Fitting a nanobody to a STAS domain

How can a binder cover a patch of greasy side chains while also satisfying the polar and charged groups around it? That is the problem at this site on a STAS domain-containing protein from Plantactinospora, where helices and loops set leucines beside serines, a threonine and arginines. The binder is a 120-residue nanobody (VHH). Every structure and every binding outcome here comes from computation, and none from experiment.

Target sequence: MVMTAGPLRVDVVERDRPSVTLRLAGDLAFDTSAQLLRAAERLLAEGYCRLRIDLAALRLCDSSGLSALIEVHHAARDAGGWMRPVGPSRPLLGLFARTGLDRVFLLDGTPVGDRATG

Starting nanobody: QVQLQESGGGLVQAGGSLRLSCAASGSISSIVWMGWYRQAPGKEREQVAGIFLGGSTIYADSVKGRFTISRDNDTVYLQMNSLKPEDTAVYYCAAIVPLPRGSTNFEDYWGQGTQVTVSS

Here is the predicted structure of the unmutated complex.
């Protein structure tokens, strides 16, 4: 028997091309991370390369969930944009800082490729 | 539940190269990130490079283009090229593991540290 995460809800809550905001609620984990990836891929194909991922209602994020966020980041960057997490839990924000993802995800407001050094 | 064994530090001339290794054992299937931090005397510990379970890599700006992180099963490597005196530090391997279900908390595991000294 495979233990599964609880459900994940992925909602598009704001569109202003090329920007879009996705709101996540519930568990971003092994059994649910594909929902985020598919939503992000579809939005990227529609011309939304600047993705805000609202994590305020996220209850759980495991290794697959983190990998999915990183995959969305790479896909957005490949499309000439960026991915920015919004409202991560304090522990998740700490993880971003310890790993350097806070600089990559523009948590400090620095767009990738938009400014000369720093 | 995760043990990390580092190796590969030493003394090298500026412009030289070193390769650090970190072998993980124990409950390694849950590791989401492995990587390297460094701490020079009198400075705060800083992230150097990391690799996520899915293979994505991340680097501090100060080492981009000079350092390469890679993973072979349960061992993570840091190839350090074009070394500078300011790279002198104790380098620590770290692994990050998510806590049990119902949480977005993570636990860190650390190696013992290995000294890298770059002489000018």
């Amino acid at each position: 028997m495979v233990m599964t995460a609880g459900p994940l809800r992925v909602d598009v809550v704001e569109r202003d091309r090329p920007s879009v905001t996705l709101r996540l609620a519930g568990d971003l984990a092994f059994d649910t991370s594909a929902q985020l990836l598919r939503a992000a891929e579809r939005l990227l194909a529609e011309g939304y390369c600047r993705l805000r991922i609202d994590l305020a209602a996220l209850r759980l994020c495991d290794s697959s969930g983190l990998s999915a966020l990183i995959e969305v980041h790479h896909a957005a960057r490949d499309a000439g944009g960026w991915m920015r997490p919004v409202g991560p839990s304090r522990p998740l924000l700490g993880l971003f800082a310890r790993t350097g993802l806070d600089r990559v995800f523009l948590l400090d407001g620095t767009p990738v490729g938009d400014r000369a050094t720093g | 539940q995760v043990q990390l064994q580092e190796s590969g530090g030493g003394l090298v001339q500026a412009g030289g190269s070193l390769r650090l290794s970190c072998a993980a054992s124990g409950s390694i299937s849950s590791i989401v990130w492995m990587g390297w931090y460094r701490q020079a005397p009198g400075k705060e510990r800083e992230q150097v490079a990391g690799i996520f379970l899915g293979g994505s890599t991340i680097y501090a700006d100060s080492v981009k283009g000079r350092f390469t992180i890679s993973r072979d099963n349960d061992t993570v490597y840091l190839q350090m090229n074009s070394l500078k005196p300011e790279d002198t530090a104790v380098y620590y391997c770290a692994a990050i593991v998510p806590l049990p279900r119902g949480s977005t908390n993570f636990e860190d595991y650390w190696g013992q540290g290995t000294q890298v000294t770059v002489s000018s």

Residues are numbered sequentially along each chain, without an antibody numbering scheme. In the starting model, the binder's CDR1 and CDR2 loops lie against target residues including Leu66, Ile70, Thr99 and Leu101. CDR3 reaches target Leu60, Leu92, Leu95 and Arg98, while framework residues add hydrogen bonds. Each candidate is made from the running best and compared with it. All changes are in the binder.

1. Q: Should p.Trp33Phe be considered a downgrade from the running best? A: No, it is a predicted upgrade. This CDR1 residue rests against target Thr99 both as tryptophan and as phenylalanine, and elsewhere binder Ser56 loses its hydrogen bond to target His74. The contacts alone do not explain the gain, though the smaller ring may fit more comfortably. The change is carried forward.

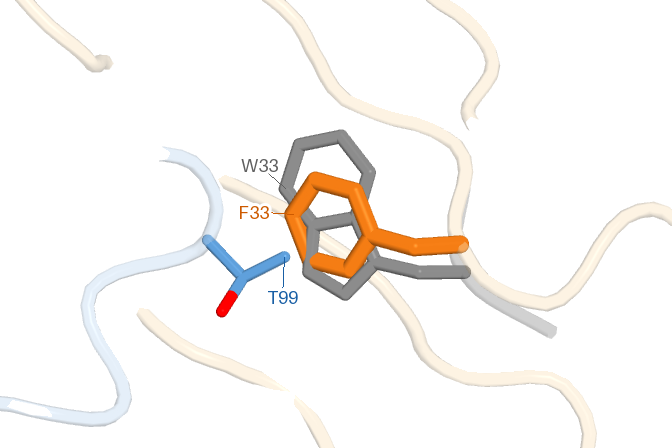
The p.Trp33Phe change beside target Thr99, with the old side chain gray, the new one orange and target residues blue. Each close-up shows one of several predicted models, with close polar atoms joined by dashes; the discussion ignores those that don't recur across predictions.

2. Q: Does the candidate with p.Val32Asn and p.Phe33Ser hold the target more tightly? A: Seemingly not; its predicted grip loosens greatly. In the running best, these CDR1 residues cover target Ser63 and Leu66 (from Val32) and Thr99 (from Phe33). With both made polar, the model finds no reliable placement for the binder. Lost nonpolar packing is a plausible cause, but the blame cannot be divided. Neither change is kept.

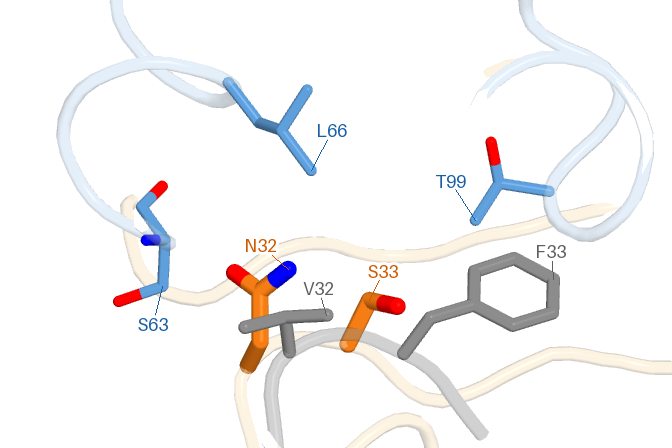
The p.Val32Asn and p.Phe33Ser changes with target Ser63, Leu66 and Thr99.

3. Q: How do p.Phe33Arg and p.Leu53Tyr rate as a joint modification? A: Very harmful to predicted binding, most likely. The first replaces the ring against target Thr99 with a flexible, charged chain. The second enlarges a CDR2 residue that only grazes target Ser63. No dependable complex emerges. A positive charge near target Arg98 could be unwelcome, although the tyrosine may also contribute. Both are dropped.

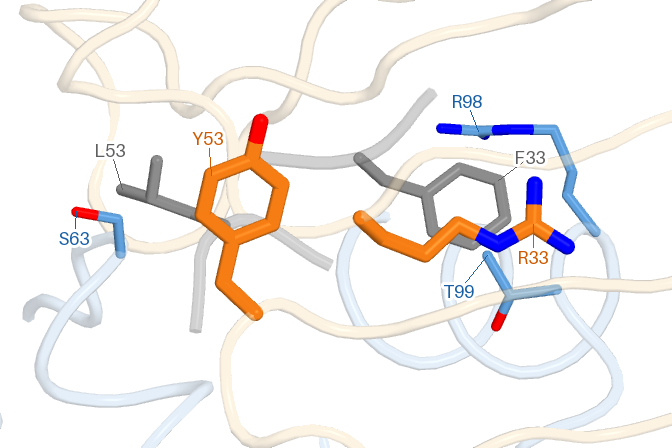
The p.Phe33Arg and p.Leu53Tyr changes with target Ser63, Arg98 and Thr99.

4. Q: Does p.Asp108Glu make the binder bind better? A: No, it is predicted to bind worse. At this CDR3 position, either acid lies against target Arg98 and forms a salt bridge with it. Elsewhere, binder Ile58 loses contact with target Leu101. Glutamate's extra methylene may preserve the charge pair at the cost of a small shift across the interface. Aspartate stays.

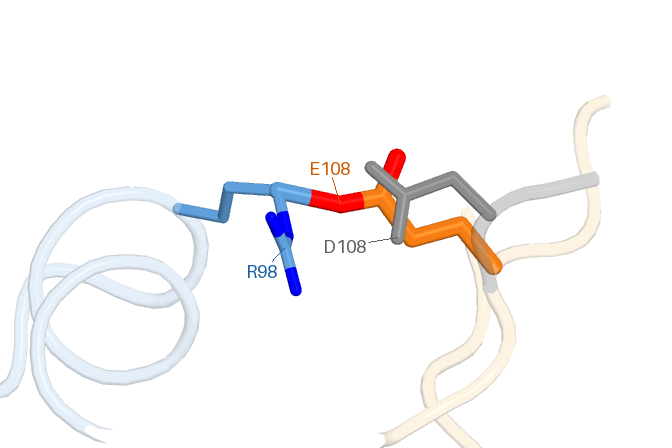
The p.Asp108Glu change with target Arg98.

5. Q: Is the candidate with p.Phe52Pro and p.Gly54Leu a downgrade? A: Yes, a large predicted downgrade. In CDR2, Phe52 spans target Ile70, Thr99 and Leu101, while Gly54 just brushes target Ser67. The altered binder cannot be placed with confidence. Proline removes a broad ring and leucine adds bulk where there was no side chain; either could also distort the loop. Neither is retained.

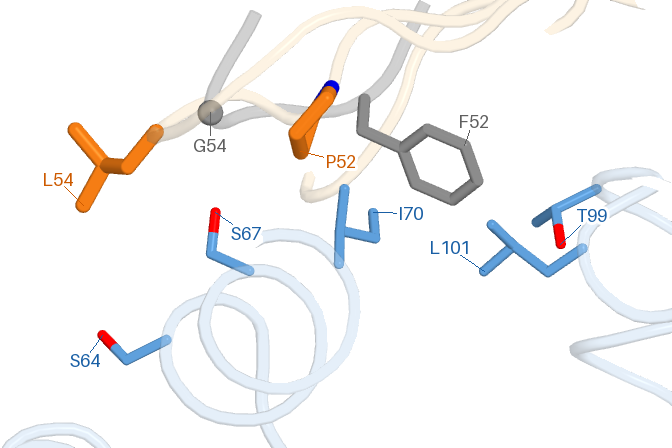
The p.Phe52Pro and p.Gly54Leu changes with target Ser64, Ser67, Ile70, Thr99 and Leu101.

6. Q: Does p.Thr104Met give a tighter hold on the target? A: Seemingly yes, by prediction. In the running best, this CDR3 threonine packs against target Leu60. Methionine keeps that contact and extends to target Leu58, Arg59, Cys61 and Leu92. Its long, flexible, nonpolar chain probably settles into a largely hydrophobic surface beyond threonine's reach. Met104 joins Phe33 in the running best.

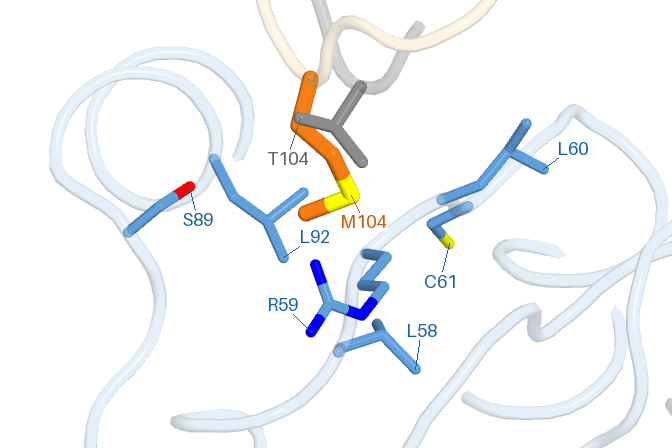
The p.Thr104Met change with target Leu58, Arg59, Leu60, Cys61, Ser89 and Leu92.

7. Q: How does p.Ile96Pro rate for binding? A: Most likely very harmful, according to the model. Binder Ile96, at the base of CDR3, sits against target Leu95. Proline gives up that contact and only skims target Arg98 and Thr99, while binder Ile58 comes away from target Leu101. Proline lacks both isoleucine's reach and a backbone NH, so it may disturb packing and loop shape together. Isoleucine remains.

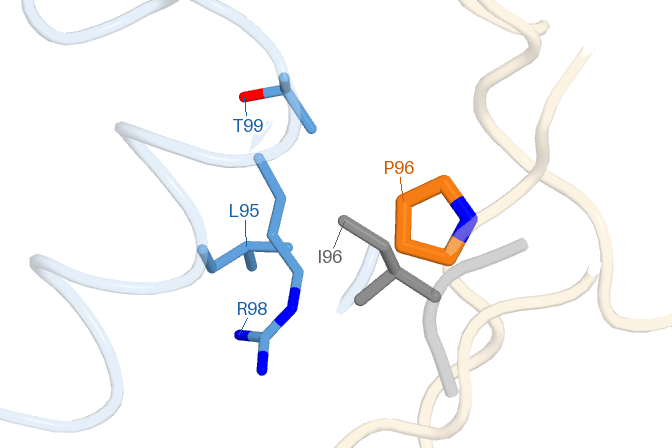
The p.Ile96Pro change with target Leu95, Arg98 and Thr99.

8. Q: Do p.Phe33Leu and p.Ile58Gln together improve binding? A: No, predicted binding is far worse. Phe33 in CDR1 had covered target Thr99, and Ile58 in CDR2 had nestled against target Gly100, Leu101 and Val104. The model now offers no trustworthy arrangement of the two proteins. A polar amide seems ill suited to that greasy patch, but this pair cannot separate its effect from the loss of the ring. Both are discarded.

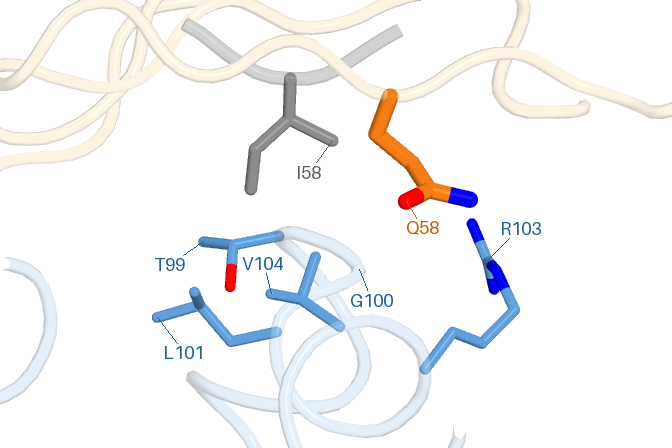
The p.Ile58Gln change with target Thr99, Gly100, Leu101, Arg103 and Val104.

9. Q: Should p.Asp108Gly count as a downgrade? A: Yes, a severe one in the prediction. Glycine removes the CDR3 side chain that lies along target Arg98 and pairs with its charge, and no convincing bound position is found. It may also make the backbone floppier. Together with the milder loss from glutamate, this suggests that the acid matters and that its length matters too. Asp108 is kept.

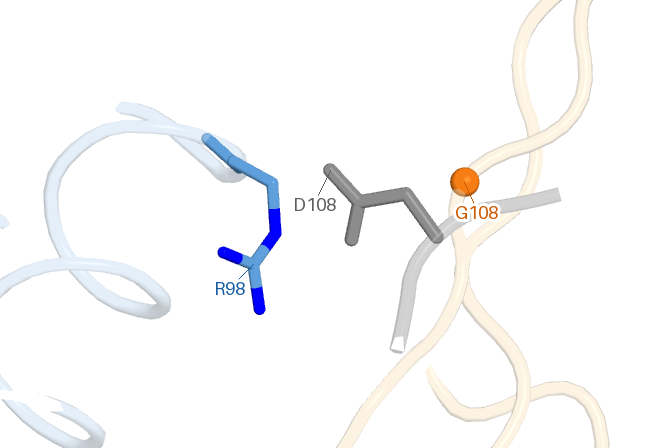
The p.Asp108Gly change with target Arg98.

10. Q: Does the candidate with p.Ile31Leu and p.Pro98Leu grip more tightly? A: Seemingly yes, and by a wide predicted margin. Neither original residue makes steady contact with the target. In CDR1, the new Leu31 only grazes target Ser63; in CDR3, the new Leu98 packs against target Leu60 and Asp62. That added packing is an attractive explanation, and removing proline may free the loop, but neither change is tested alone. Both enter the running best.

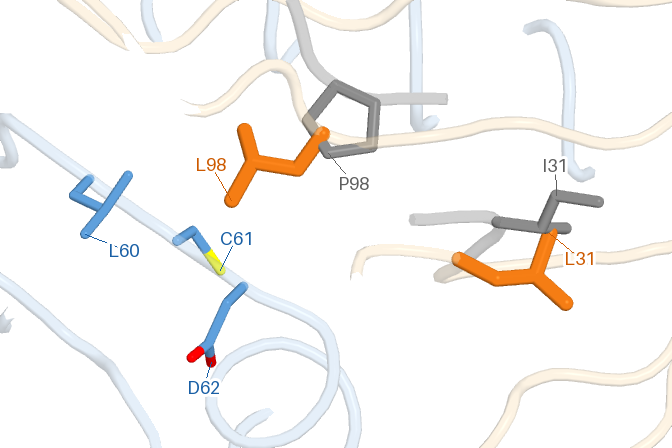
The p.Pro98Leu and p.Ile31Leu changes with target Leu60, Cys61 and Asp62.

11. Q: How does p.Asn105Arg rate as a modification? A: Neutral for predicted binding, most likely. Although binder Asn105 touches target Pro91 in the starting model, it has no steady partner in the running best, and arginine finds none either. A charge left in solvent would be expected to add little. This CDR3 change is not adopted.

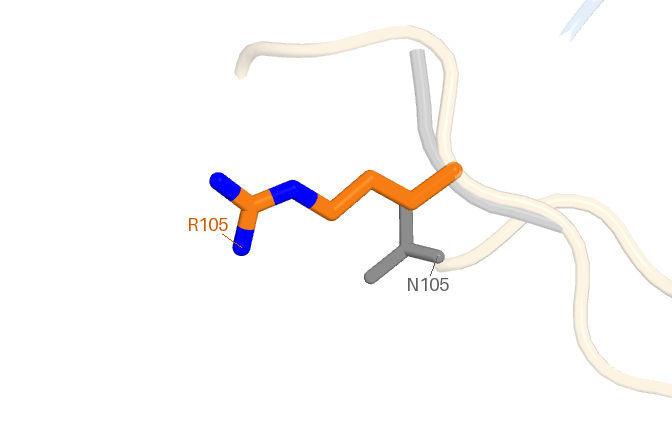
The p.Asn105Arg change, with no target residue close enough to draw.

12. Q: Does p.Ser103Arg make binding better? A: No, predicted binding stays about the same. Serine and arginine at this CDR3 position both make only glancing contact with target Arg59. Bringing like charges together might seem costly, but a flexible chain at the rim can probably turn toward water. Serine stays.

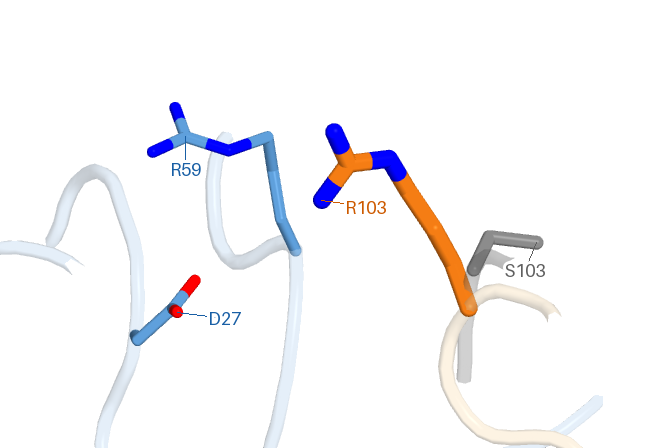
The p.Ser103Arg change with target Asp27 and Arg59.

13. Q: Is the combination of p.Gly102Ala and p.Glu107Gln a downgrade? A: No, it is essentially a lateral move in the model. Both positions lie in CDR3. Gly102 has no steady contact, and alanine merely brushes target Arg59. Binder residue 107 has no lasting partner as either acid or amide. The pair apparently alters too little of the interface to matter, and is left out.

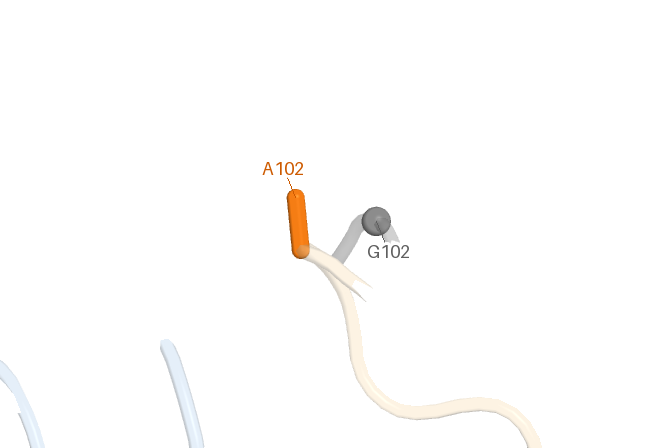
The p.Gly102Ala change, with no target residue close enough to draw.

14. Q: Does p.Phe33Leu on its own tighten the binder's hold? A: Seemingly not; the predicted hold is much looser. Leucine still meets target Thr99 from CDR1, but other contacts move. Binder Ile96 trades target Leu95 for Arg98, binder Ile58 loses target Leu101, and binder Phe106 loses target Pro91. A flat ring here may set the seating of the whole binder in a way that a branched chain cannot. Phe33 stays.

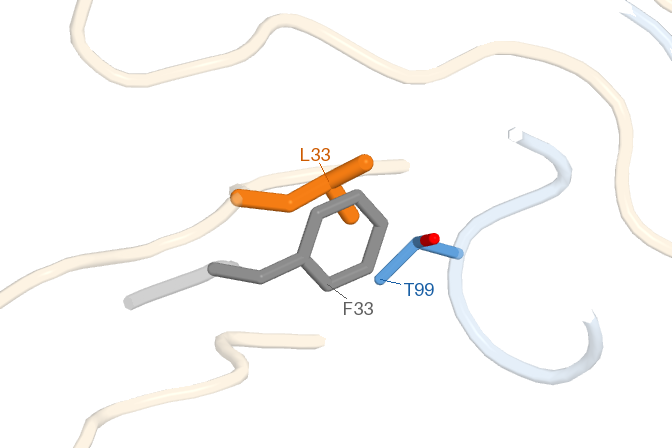
The p.Phe33Leu change with target Thr99.

15. Q: How does p.Phe33Leu rate when paired with p.Ser103Gly? A: Very harmful, the prediction suggests. Leu33 keeps the contact with target Thr99. In CDR3, Ser103 had grazed target Arg59, and glycine lightly touches Arg59 and Leu60. Binder Ile96 again slips from target Leu95 to Arg98, and binder Phe106 leaves target Pro91 and Leu92. Leucine alone already causes a large loss, which glycine does not repair. Neither is kept.

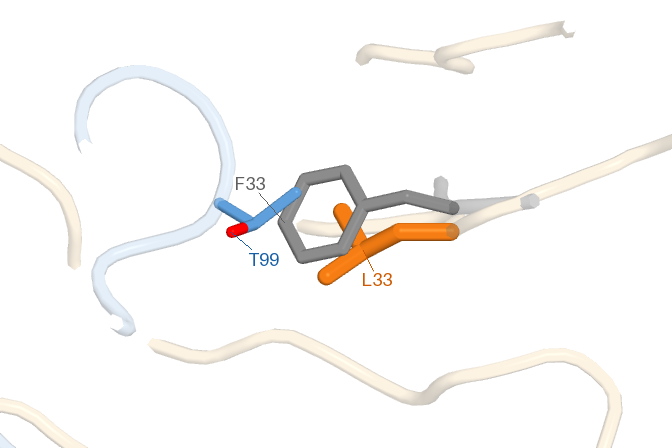
The p.Phe33Leu change with target Thr99.

16. Q: Does p.Glu107Gln by itself improve binding? A: No, binding is predicted to stay much the same. Neither side chain engages the target steadily, and firmer contact between binder Ser103 and target Arg59 brings no clear benefit. This CDR3 charge appears dispensable, in contrast to the side chain of neighboring Asp108. The running best is unchanged.

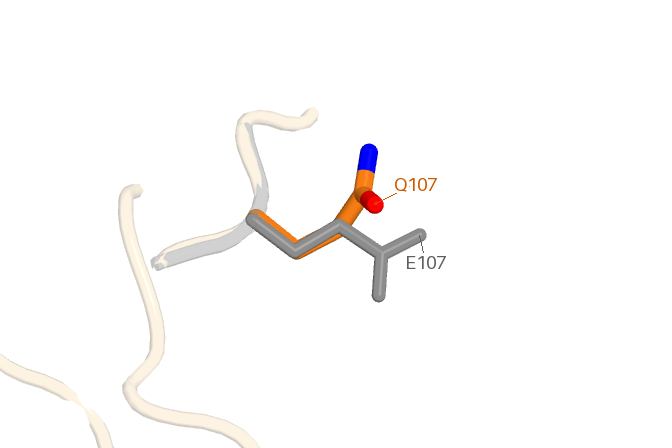
The p.Glu107Gln change, with no target residue close enough to draw.

17. Q: Should the candidate with p.Val97Leu and p.Leu99Val be called a downgrade? A: No, it is computed to be roughly level. These CDR3 residues flank binder Leu98, yet neither has a steady target contact before or after. Exchanging similar nonpolar chains away from the contact surface probably leaves the fit intact. The pair is not carried forward.

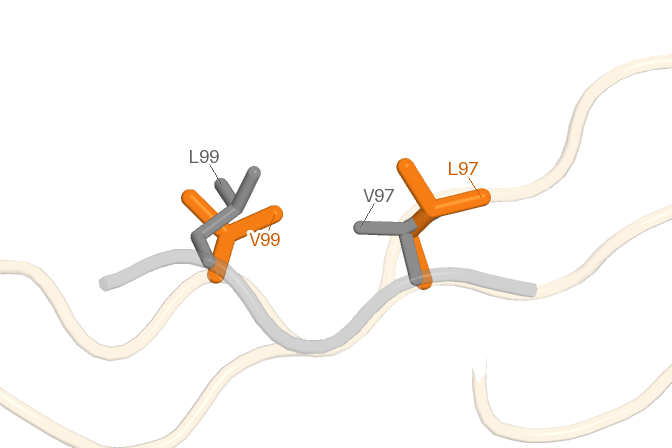
The p.Leu99Val and p.Val97Leu changes, with no target residue close enough to draw.

18. Q: Does p.Gly54Glu hold the target more tightly? A: Seemingly not; the predicted grip loosens. Glycine in CDR2 only brushes target Ser67, whereas glutamate packs against it, so added contact does not ensure a gain. The carboxylate may shed water without finding a charged partner, or the loop may need glycine's backbone freedom. Gly54 remains.

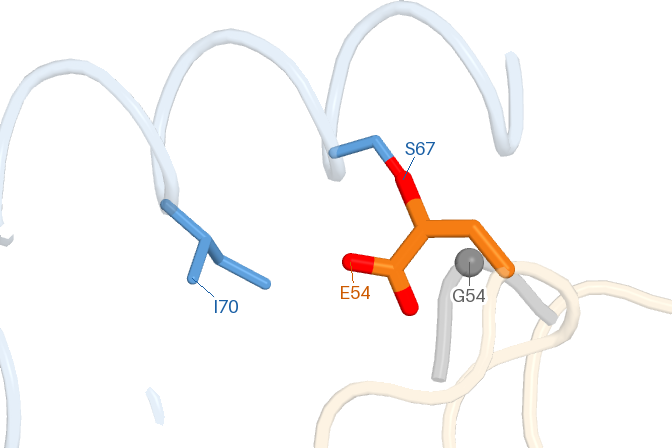
The p.Gly54Glu change with target Ser67 and Ile70.

The overall best is candidate 10, which carries p.Ile31Leu, p.Trp33Phe, p.Pro98Leu and p.Thr104Met. It is predicted to bind far better than the starting nanobody, and its interface is modelled with confidence.

Final nanobody: QVQLQESGGGLVQAGGSLRLSCAASGSISSLVFMGWYRQAPGKEREQVAGIFLGGSTIYADSVKGRFTISRDNDTVYLQMNSLKPEDTAVYYCAAIVLLPRGSMNFEDYWGQGTQVTVSS

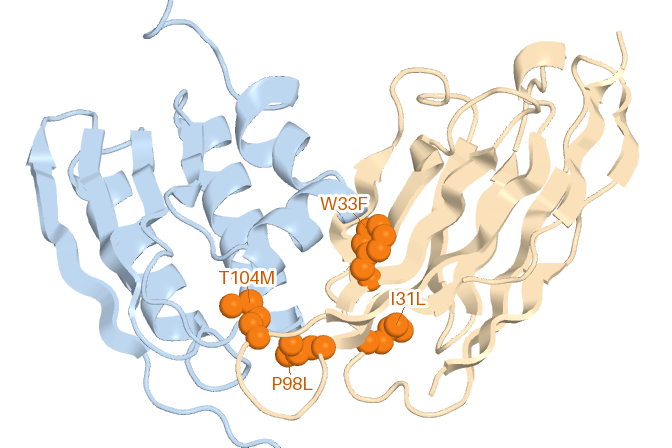
The whole final complex, with the target pale blue, the binder pale orange and side chains that differ from the start as orange spheres.

What does this target want from a binder? The predictions favor broad nonpolar coverage with a well-placed acid. Over target Thr99, binder position 33 does best with phenylalanine, ahead of tryptophan and well ahead of leucine. In CDR3, they favor Ile96 against target Leu95, a long nonpolar Met104 against target Leu60, Cys61 and Leu92, and the short acid Asp108 paired with target Arg98. Binder Leu98, lying on target Leu60 and Asp62, is favored in combination with Leu31.

The modelled interface also rests on hydrophobic binder residues never changed alone: Val32 on target Leu66, Phe52 across target Leu66, Ile70 and Leu101, Ile58 on target Leu101 and Val104, and Phe106 on target Pro91, Leu92 and Leu95. From the framework, Tyr37 hydrogen-bonds to the backbone of target Arg98, and Gln47 to target Arg103 and the backbone of Thr99.

The predictions argue against losing the ring at binder position 33, placing proline at 96, lengthening or removing the acid at 108, and putting glutamate at 54. Candidates that make the central packing residues polar also fare badly, though each carries more than one change. The changes tried at binder positions 97, 99, 102, 103, 105 and 107 offer no clear predicted gain, so the better prospects appear to be side chains that reach the target's exposed leucines while leaving the rest of the interface seated.